The target is arsenate reductase from an unclassified member of the Flavobacteriaceae.

Target sequence: MLHVFHNPRCKKSREAILFLKEKNLKFTEILYIKNGLSKDIIQSILEKLRIEPKDLLRTQEKIWKESYKNKNLNKKKLIDIIIEHPKLLERPIIISHDSGIIGRPIERLKSFIKSSKF

Starting binder: GEIEYFERQLRALPPNARRVLTQIYYVLAIRAPDAIEKAQGSEEIKPTPENLIRIFRELPEDVRREVLRQAERILERYRRRNQ

Computed backbone of the complex, before any changes:
Amino acid sequence: MLHVFHNPRCKKSREAILFLKEKNLKFTEILYIKNGLSKDIIQSILEKLRIEPKDLLRTQEKIWKESYKNKNLNKKKLIDIIIEHPKLLERPIIISHDSGIIGRPIERLKSFIKSSKF
Amino acid sequence: GEIEYFERQLRALPPNARRVLTQIYYVLAIRAPDAIEKAQGSEEIKPTPENLIRIFRELPEDVRREVLRQAERILERYRRRNQ
Repeated sequence: MLHVFHNPRCKKSREAILFLKEKNLKFTEILYIKNGLSKDIIQSILEKLRIEPKDLLRTQEKIWKESYKNKNLNKKKLIDIIIEHPKLLERPIIISHDSGIIGRPIERLKSFIKSSKF
Repeated sequence: GEIEYFERQLRALPPNARRVLTQIYYVLAIRAPDAIEKAQGSEEIKPTPENLIRIFRELPEDVRREVLRQAERILERYRRRNQ
């Protein structure tokens, strides 16, 4: 079963959902803007994607540029910032039992599904 | 034990704690996907205290312990925000 960190207001996030539906894959949507994120869930994303907290950040967001750009922030602080401002989480994120990807551009999601046994 | 404790924590939540319950549901979904899949026929499970407690009871002991640990952190943050 796949889990999709989904923002319905984001076109690329919606494209990922549509692709998974077209492939008849079982998945759940994690609506992290509406419901928020826990530290443990962010850590699970980092583990499965094998990336650092900075790689999850949408640094083009106004709140990032105004409040956090040019600050020397450690990994723990970056995670706290994403929890406080869920819109800073890059989307969509697709995770499986043991791996995952940031599913943009859509070709990355397509490659992830093709290389995985689903 | 752990099951009774989990029940007490969830049942003590006010009626409007849907976000906390949903966050705990996400922990279950990620940490115990088989239990969610087994409990979820053709429809997504609503994250009610009753549904979460039912799923929690069916978990292996080591999984219950990890889920409880993560749920406690979610509950602790919620309680701090609502003081």

All structures and binding outcomes here come from computational predictions of the interface, and none was measured.

## Variant 1

T22G+E37R+R81K was predicted to bind far worse than the starting design. The binder's Thr22 had rested against target Asn35, which glycine hardly reached. Arg37 kept Glu37's contact with target Met1, but the charge reversal removed the salt bridge to target Lys26. Lys81 did not maintain Arg81's salt bridge to target Glu84, and binder Arg18 ended up near the like-charged target Lys34. Poorer charge pairing probably contributed, though no single mutation could be blamed.

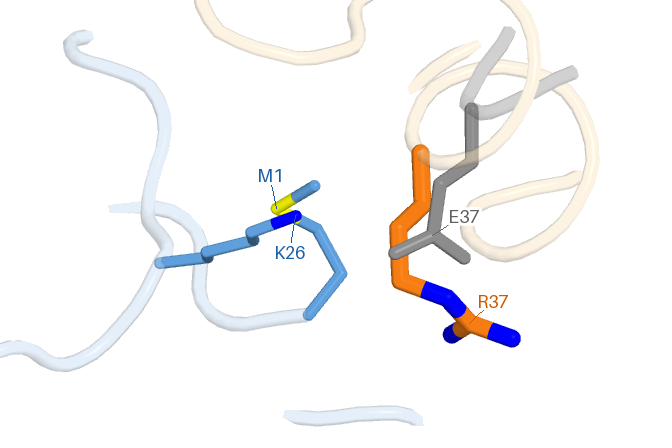
E37R beside target Met1 and Lys26, with the old side chain gray, the new one orange and target residues blue. Throughout, dashed lines are the polar contacts of just the one model drawn; only those that persist from model to model count as bonds in the text.

## Variant 2

With A29N+I30V+R73H, predicted binding was sharply reduced. In the starting binder, Ala29's backbone had hydrogen-bonded to target His3, Ile30 had nestled among target His3, Ile30, Ile41 and Ile95, and Arg73 had paired with target Asp40. The variant could not be placed reliably, so its contacts were unknown. A smaller valine and a mostly neutral histidine may have served the hydrophobic patch and the acid less well.

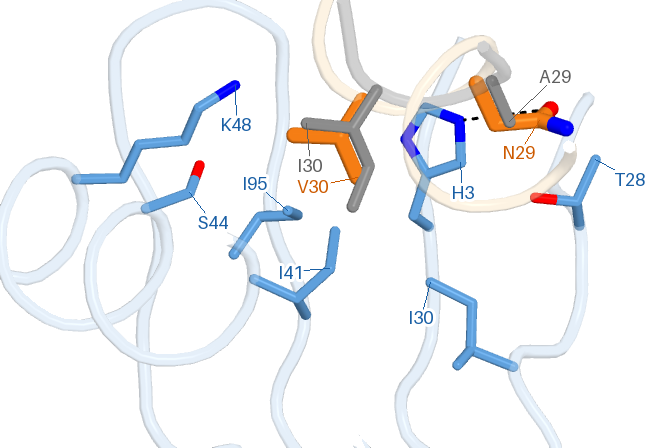
I30V and A29N, with target residues including His3, Ile30, Ile41 and Ile95.

## Variant 3

E37H+I74K+R77H was also predicted to weaken binding greatly, and its position on the target was uncertain. The binder's Glu37 and Arg77 had formed salt bridges with target Lys26 and Glu84, which histidines would be unlikely to reproduce. Lysine also put a charge where Ile74 had lain against target Ser38. Any of these could have mattered.

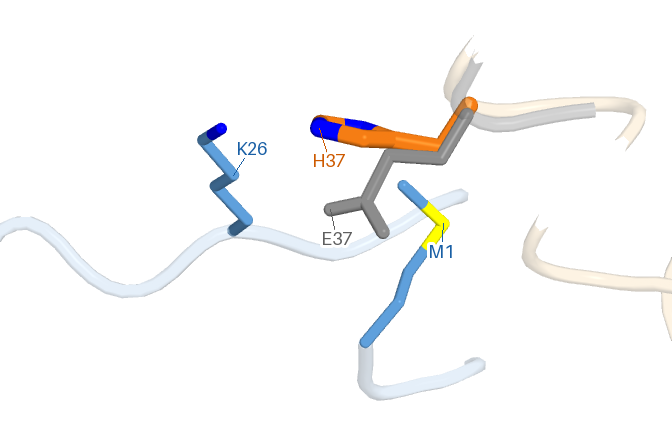
E37H near target Met1 and Lys26, with the variant laid onto the earlier design's pose.

## Variant 4

Q70Y alone was predicted to diminish binding severely. Gln70, on the binder's fifth helix, had leaned against target Asp40, the partner of binder Arg73. No dependable arrangement emerged with tyrosine, so I can only suggest that a rigid ring fitted this polar spot less well than glutamine.

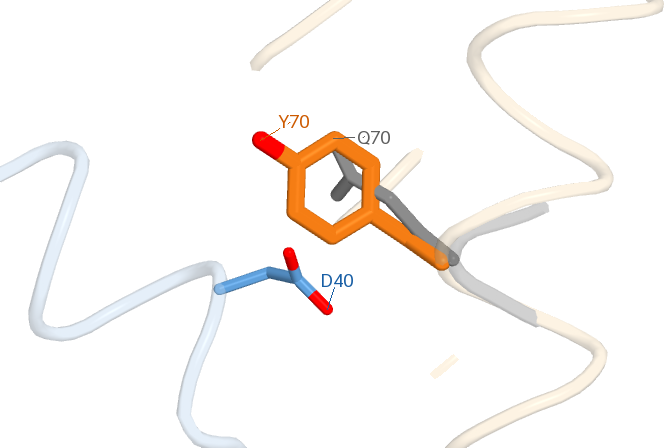
Q70Y near target Asp40, with the variant laid onto the earlier design's pose.

## Variant 5

Q70N was predicted to bind much worse, again without a trustworthy model of the complex. Asparagine keeps the amide but is one methylene shorter and less suited to a helix. An amide alone was evidently not enough, and glutamine's reach toward target Asp40 may have mattered too.

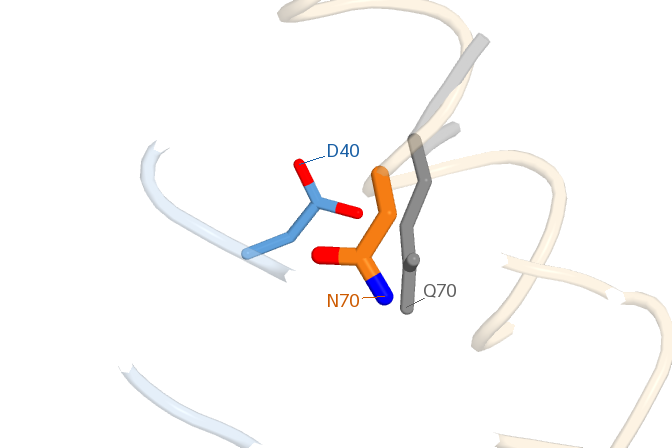
Q70N beside target Asp40.

## Variant 6

Predicted binding was improved by I36V. Neither isoleucine nor valine at this position in the binder's third helix made a lasting contact with the target, so the contacts did not explain the gain. The smaller side chain may have changed how the binder's helices settled together. This variant became the best design so far.

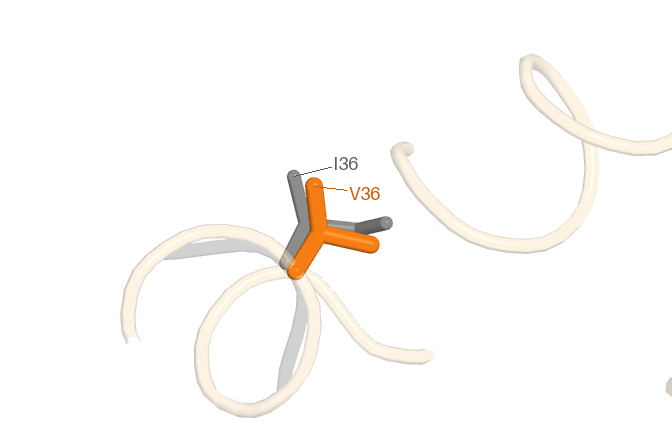
I36V, with no target residue close enough to be drawn.

## Variant 7

I74M left predicted binding essentially unchanged. The binder shifted, and Met74 lay against target Asp40 where Ile74 had met Ser38. Binder Gln23 and Tyr26 picked up target Ile41, and Val27 reached Asp40. In exchange, binder Ala29 lost its backbone hydrogen bond to target His3, and binder Ile30 lost Ile41. Gains and losses seemed to cancel, and the mutation was not kept.

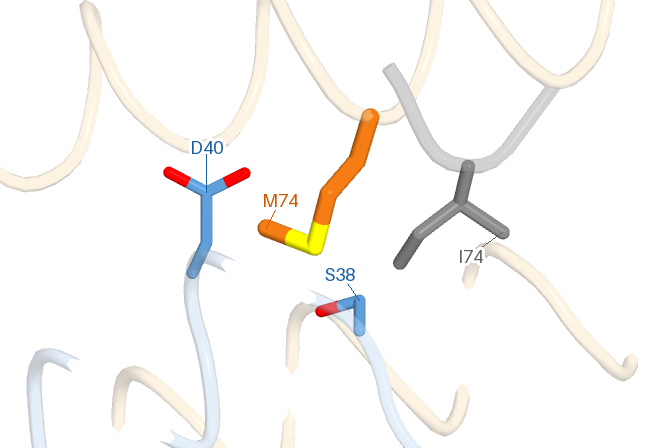
I74M with target Ser38 and Asp40.

## Variant 8

Y26W+E37V+Q70M was predicted to weaken binding relative to the I36V design. Tyr26, on the binder's second helix, had touched target Ile30 and hydrogen-bonded to Asn35 and the Leu31 backbone. Tryptophan spread over target Ile30, Leu31, Tyr32 and Asn35 without those bonds. Val37 let go of target Met1, while Met70 stayed against Asp40.

Elsewhere, binder Val27 took over from Ile30 in touching target Ile41, Arg31 gained a salt bridge to target Glu47, and Arg18 approached the positive target Lys34. With so much changing, the loss could not be assigned to one mutation.

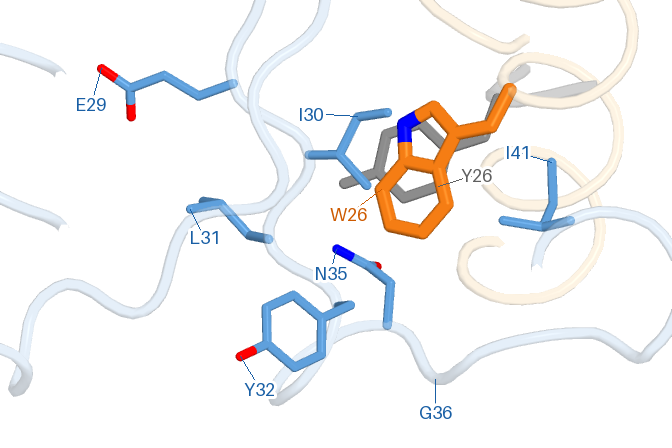
Y26W among target residues including Ile30, Leu31, Tyr32 and Asn35.

## Variant 9

Q70G was predicted to bind worse than the best design so far. Glycine only grazed target Asp40, and a new salt bridge from binder Arg31 to that aspartate apparently did not compensate. Together with tyrosine and asparagine, this suggested that glutamine offered a useful mix of length, flexibility and helix stability.

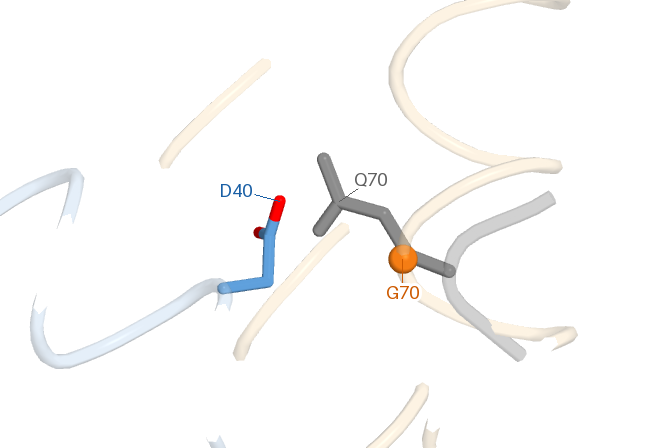
Q70G beside target Asp40.

## Variant 10

Predicted binding was greatly reduced by Q23R. The binder's Gln23 had hydrogen-bonded to the backbone of target Asn35. Arginine kept that bond and also pressed against the residue, so no lost contact accounted for the drop. Its bulk, or its charge near target Lys34, may have been unwelcome.

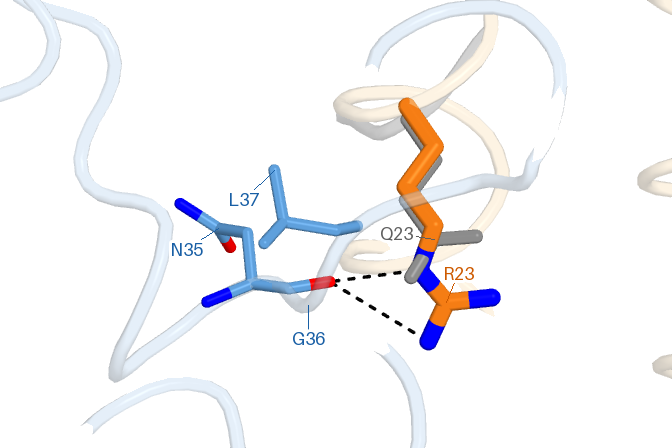
Q23R with target Asn35, Gly36 and Leu37.

## Variant 11

T22A was predicted to boost binding. Alanine preserved threonine's contact with target Asn35, and the neighbouring binder Gln23 now touched target Gly36. A methyl group may have been just enough here: it favors a helix more than threonine does and still reached Asn35, as glycine in variant 1 scarcely had. T22A joined I36V in the best design so far.

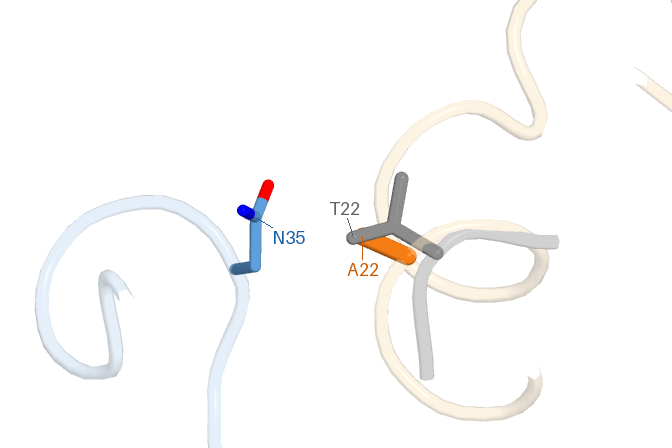
T22A beside target Asn35.

## Variant 12

Y26I was predicted to diminish binding markedly. Isoleucine touched target Ile30 and Ile41 but gave up tyrosine's contact with Asn35 and its hydrogen bonds to Asn35 and Leu31. Binder Ile30 traded target His3 and Ile95 for Ser44, while Gln23 and Ala29 gained contacts with target Ile41 and His3, respectively. A short, branched side chain probably could not span the surface that the ring had covered.

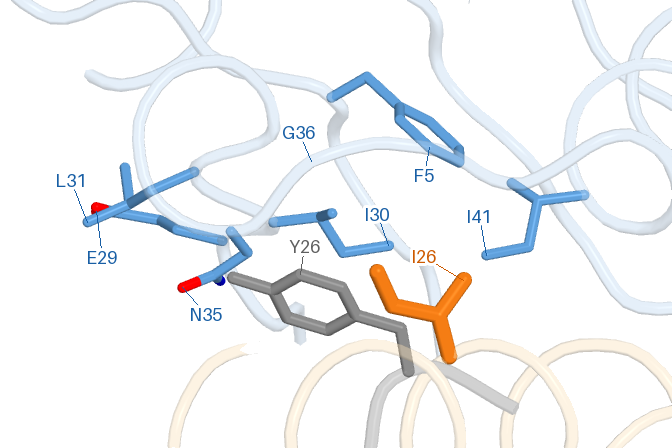
Y26I among target residues including Ile30, Leu31, Asn35 and Ile41.

## Variant 13

R18S+Y26F+V27L was predicted to strengthen binding. Phenylalanine lacked tyrosine's hydrogen bonds, but it kept target Ile30 and Asn35 and added Tyr32 and Ile41. Leu27 brushed target Asp40, Ile41 and Ser44, where valine had brushed only Ile41. Ser18 lightly touched target Asn35 and replaced an arginine that had made no stable contact but had neared target Lys34 in variants 1 and 8.

Binder Gln23 gained target Ile41, Ala29 exchanged its hydrogen bond to target His3 for simple contact, and Ile30 moved from target His3 and Ile95 to Phe5. Broader hydrophobic contact and less positive charge were both plausible reasons for the gain, but neither was isolated. All three mutations were carried forward.

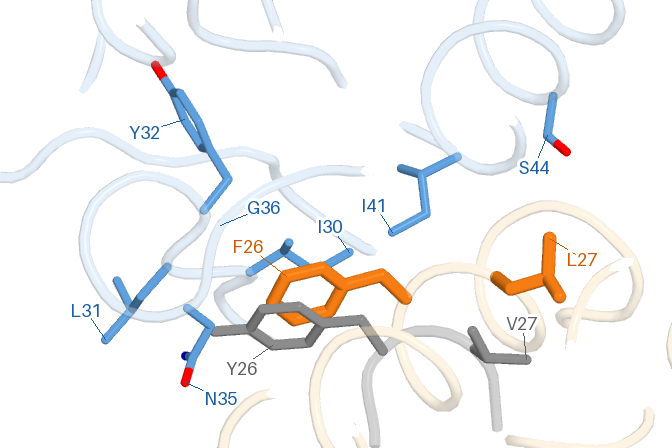
Y26F and V27L, with target residues including Ile30, Tyr32, Asn35, Ile41 and Ser44.

## Variant 14

On this new background, Q23R was again predicted to bind worse, though less drastically. Arginine retained glutamine's hydrogen bond to the target Asn35 backbone and its contacts with Gly36 and Ile41, and added Leu37. Binder Ile30, however, lost target Ile45. The repeated result suggested that a smaller, neutral side chain suited this loop better, even when arginine touched more of it.

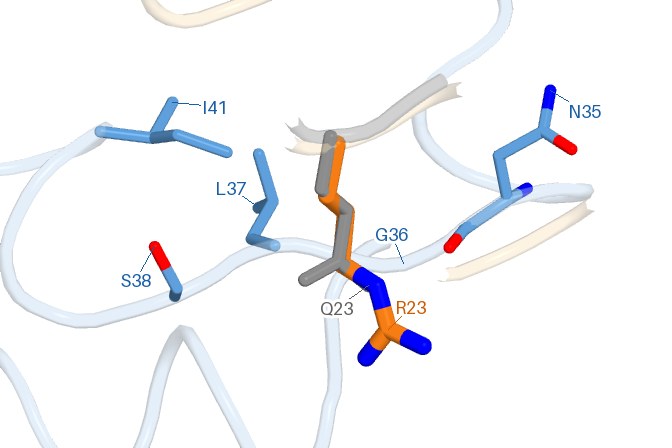
Q23R with target Asn35, Gly36, Leu37, Ser38 and Ile41.

## Variant 15

With L21P+D34E+S42G, predicted binding was about the same. Binder Pro21, like the leucine, stayed clear of the target, and the loop residue Gly42 only skimmed target Met1 and Lys26. Glu34 still touched target His97 but lost Asp34's hydrogen bond to it, while binder Glu37 formed one. Binder Gln23 gained target Leu37, and Arg31 lost its salt bridge to target Glu47. These exchanges appeared to balance, and none of the mutations was retained.

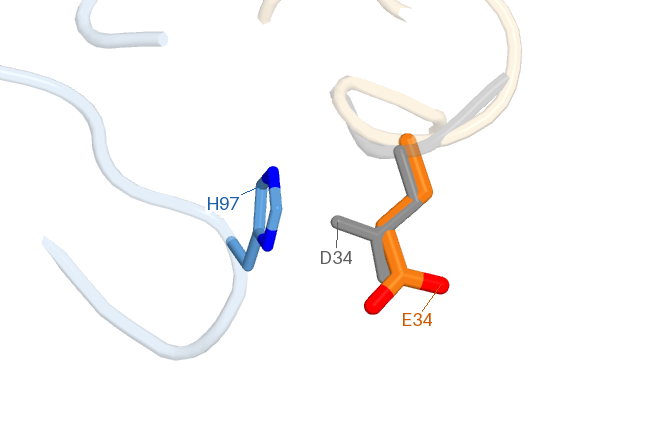
D34E beside target His97.

## Variant 16

F26L was predicted to weaken binding substantially. Leucine kept target Ile30 and Ile41 and reached Phe5, but lost Tyr32 and Asn35. Binder Ile30 lost target Phe5 and Ile45, and Val36 lost target His3, although Tyr25 now touched and hydrogen-bonded to that histidine. As with isoleucine, hydrophobicity alone seemed insufficient without a ring extending to Asn35. Phe26 stayed.

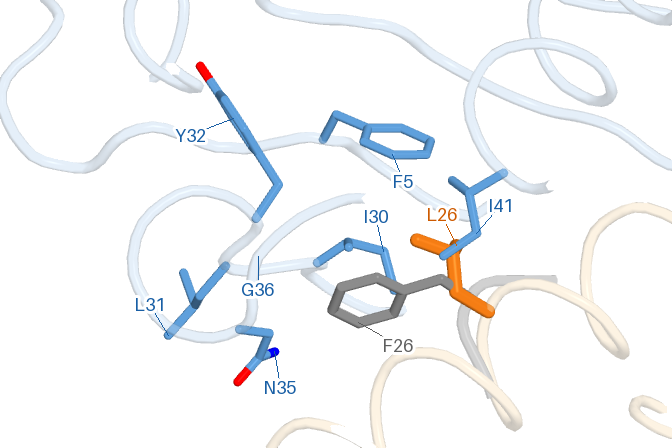
F26L among target Phe5, Ile30, Tyr32, Asn35 and Ile41.

## The resulting design

The best design overall was variant 13, carrying R18S+T22A+Y26F+V27L+I36V. It was predicted to bind far better than the starting design, and its interface was modelled with confidence.

Final binder: GEIEYFERQLRALPPNASRVLAQIYFLLAIRAPDAVEKAQGSEEIKPTPENLIRIFRELPEDVRREVLRQAERILERYRRRNQ

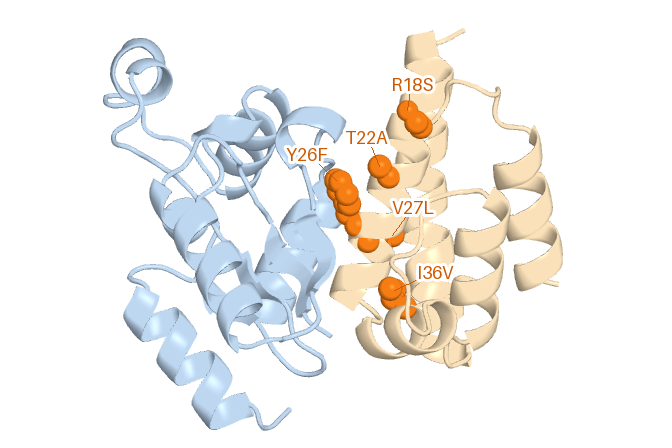
The whole final complex, with the target pale blue, the binder pale orange and side chains that differ from the start as orange spheres.

## What this target wants from a binder

The predictions favor an interface centred on the binder's second helix. Position 26 preferred an aromatic ring, with Phe26 spanning target Ile30, Tyr32, Asn35 and Ile41, and binder Ile30 supplied hydrophobic contact with target Phe5 and Ile45. The target's Lys34 to Gly36 stretch suited a small Ala22 and a neutral Gln23, with Arg19 hydrogen-bonding to its backbone.

Around this centre, Gln70 and Arg73 met target Asp40, Arg31 paired with target Glu47, Asp34 bonded to target His97, and Glu37 bonded to the target Met1 backbone. Of these, only Gln70 was tested alone, and it outperformed each replacement. Val36 was favored for unclear reasons, Ser18 and Leu27 were supported only in combination with Phe26, and position 74 accepted isoleucine or methionine.

The predictions argue against isoleucine or leucine at 26, arginine at 23, and tyrosine, asparagine or glycine at 70. They also suggest, less firmly, avoiding extra positive charge near target Lys34 and preserving the salt bridge to target Asp40.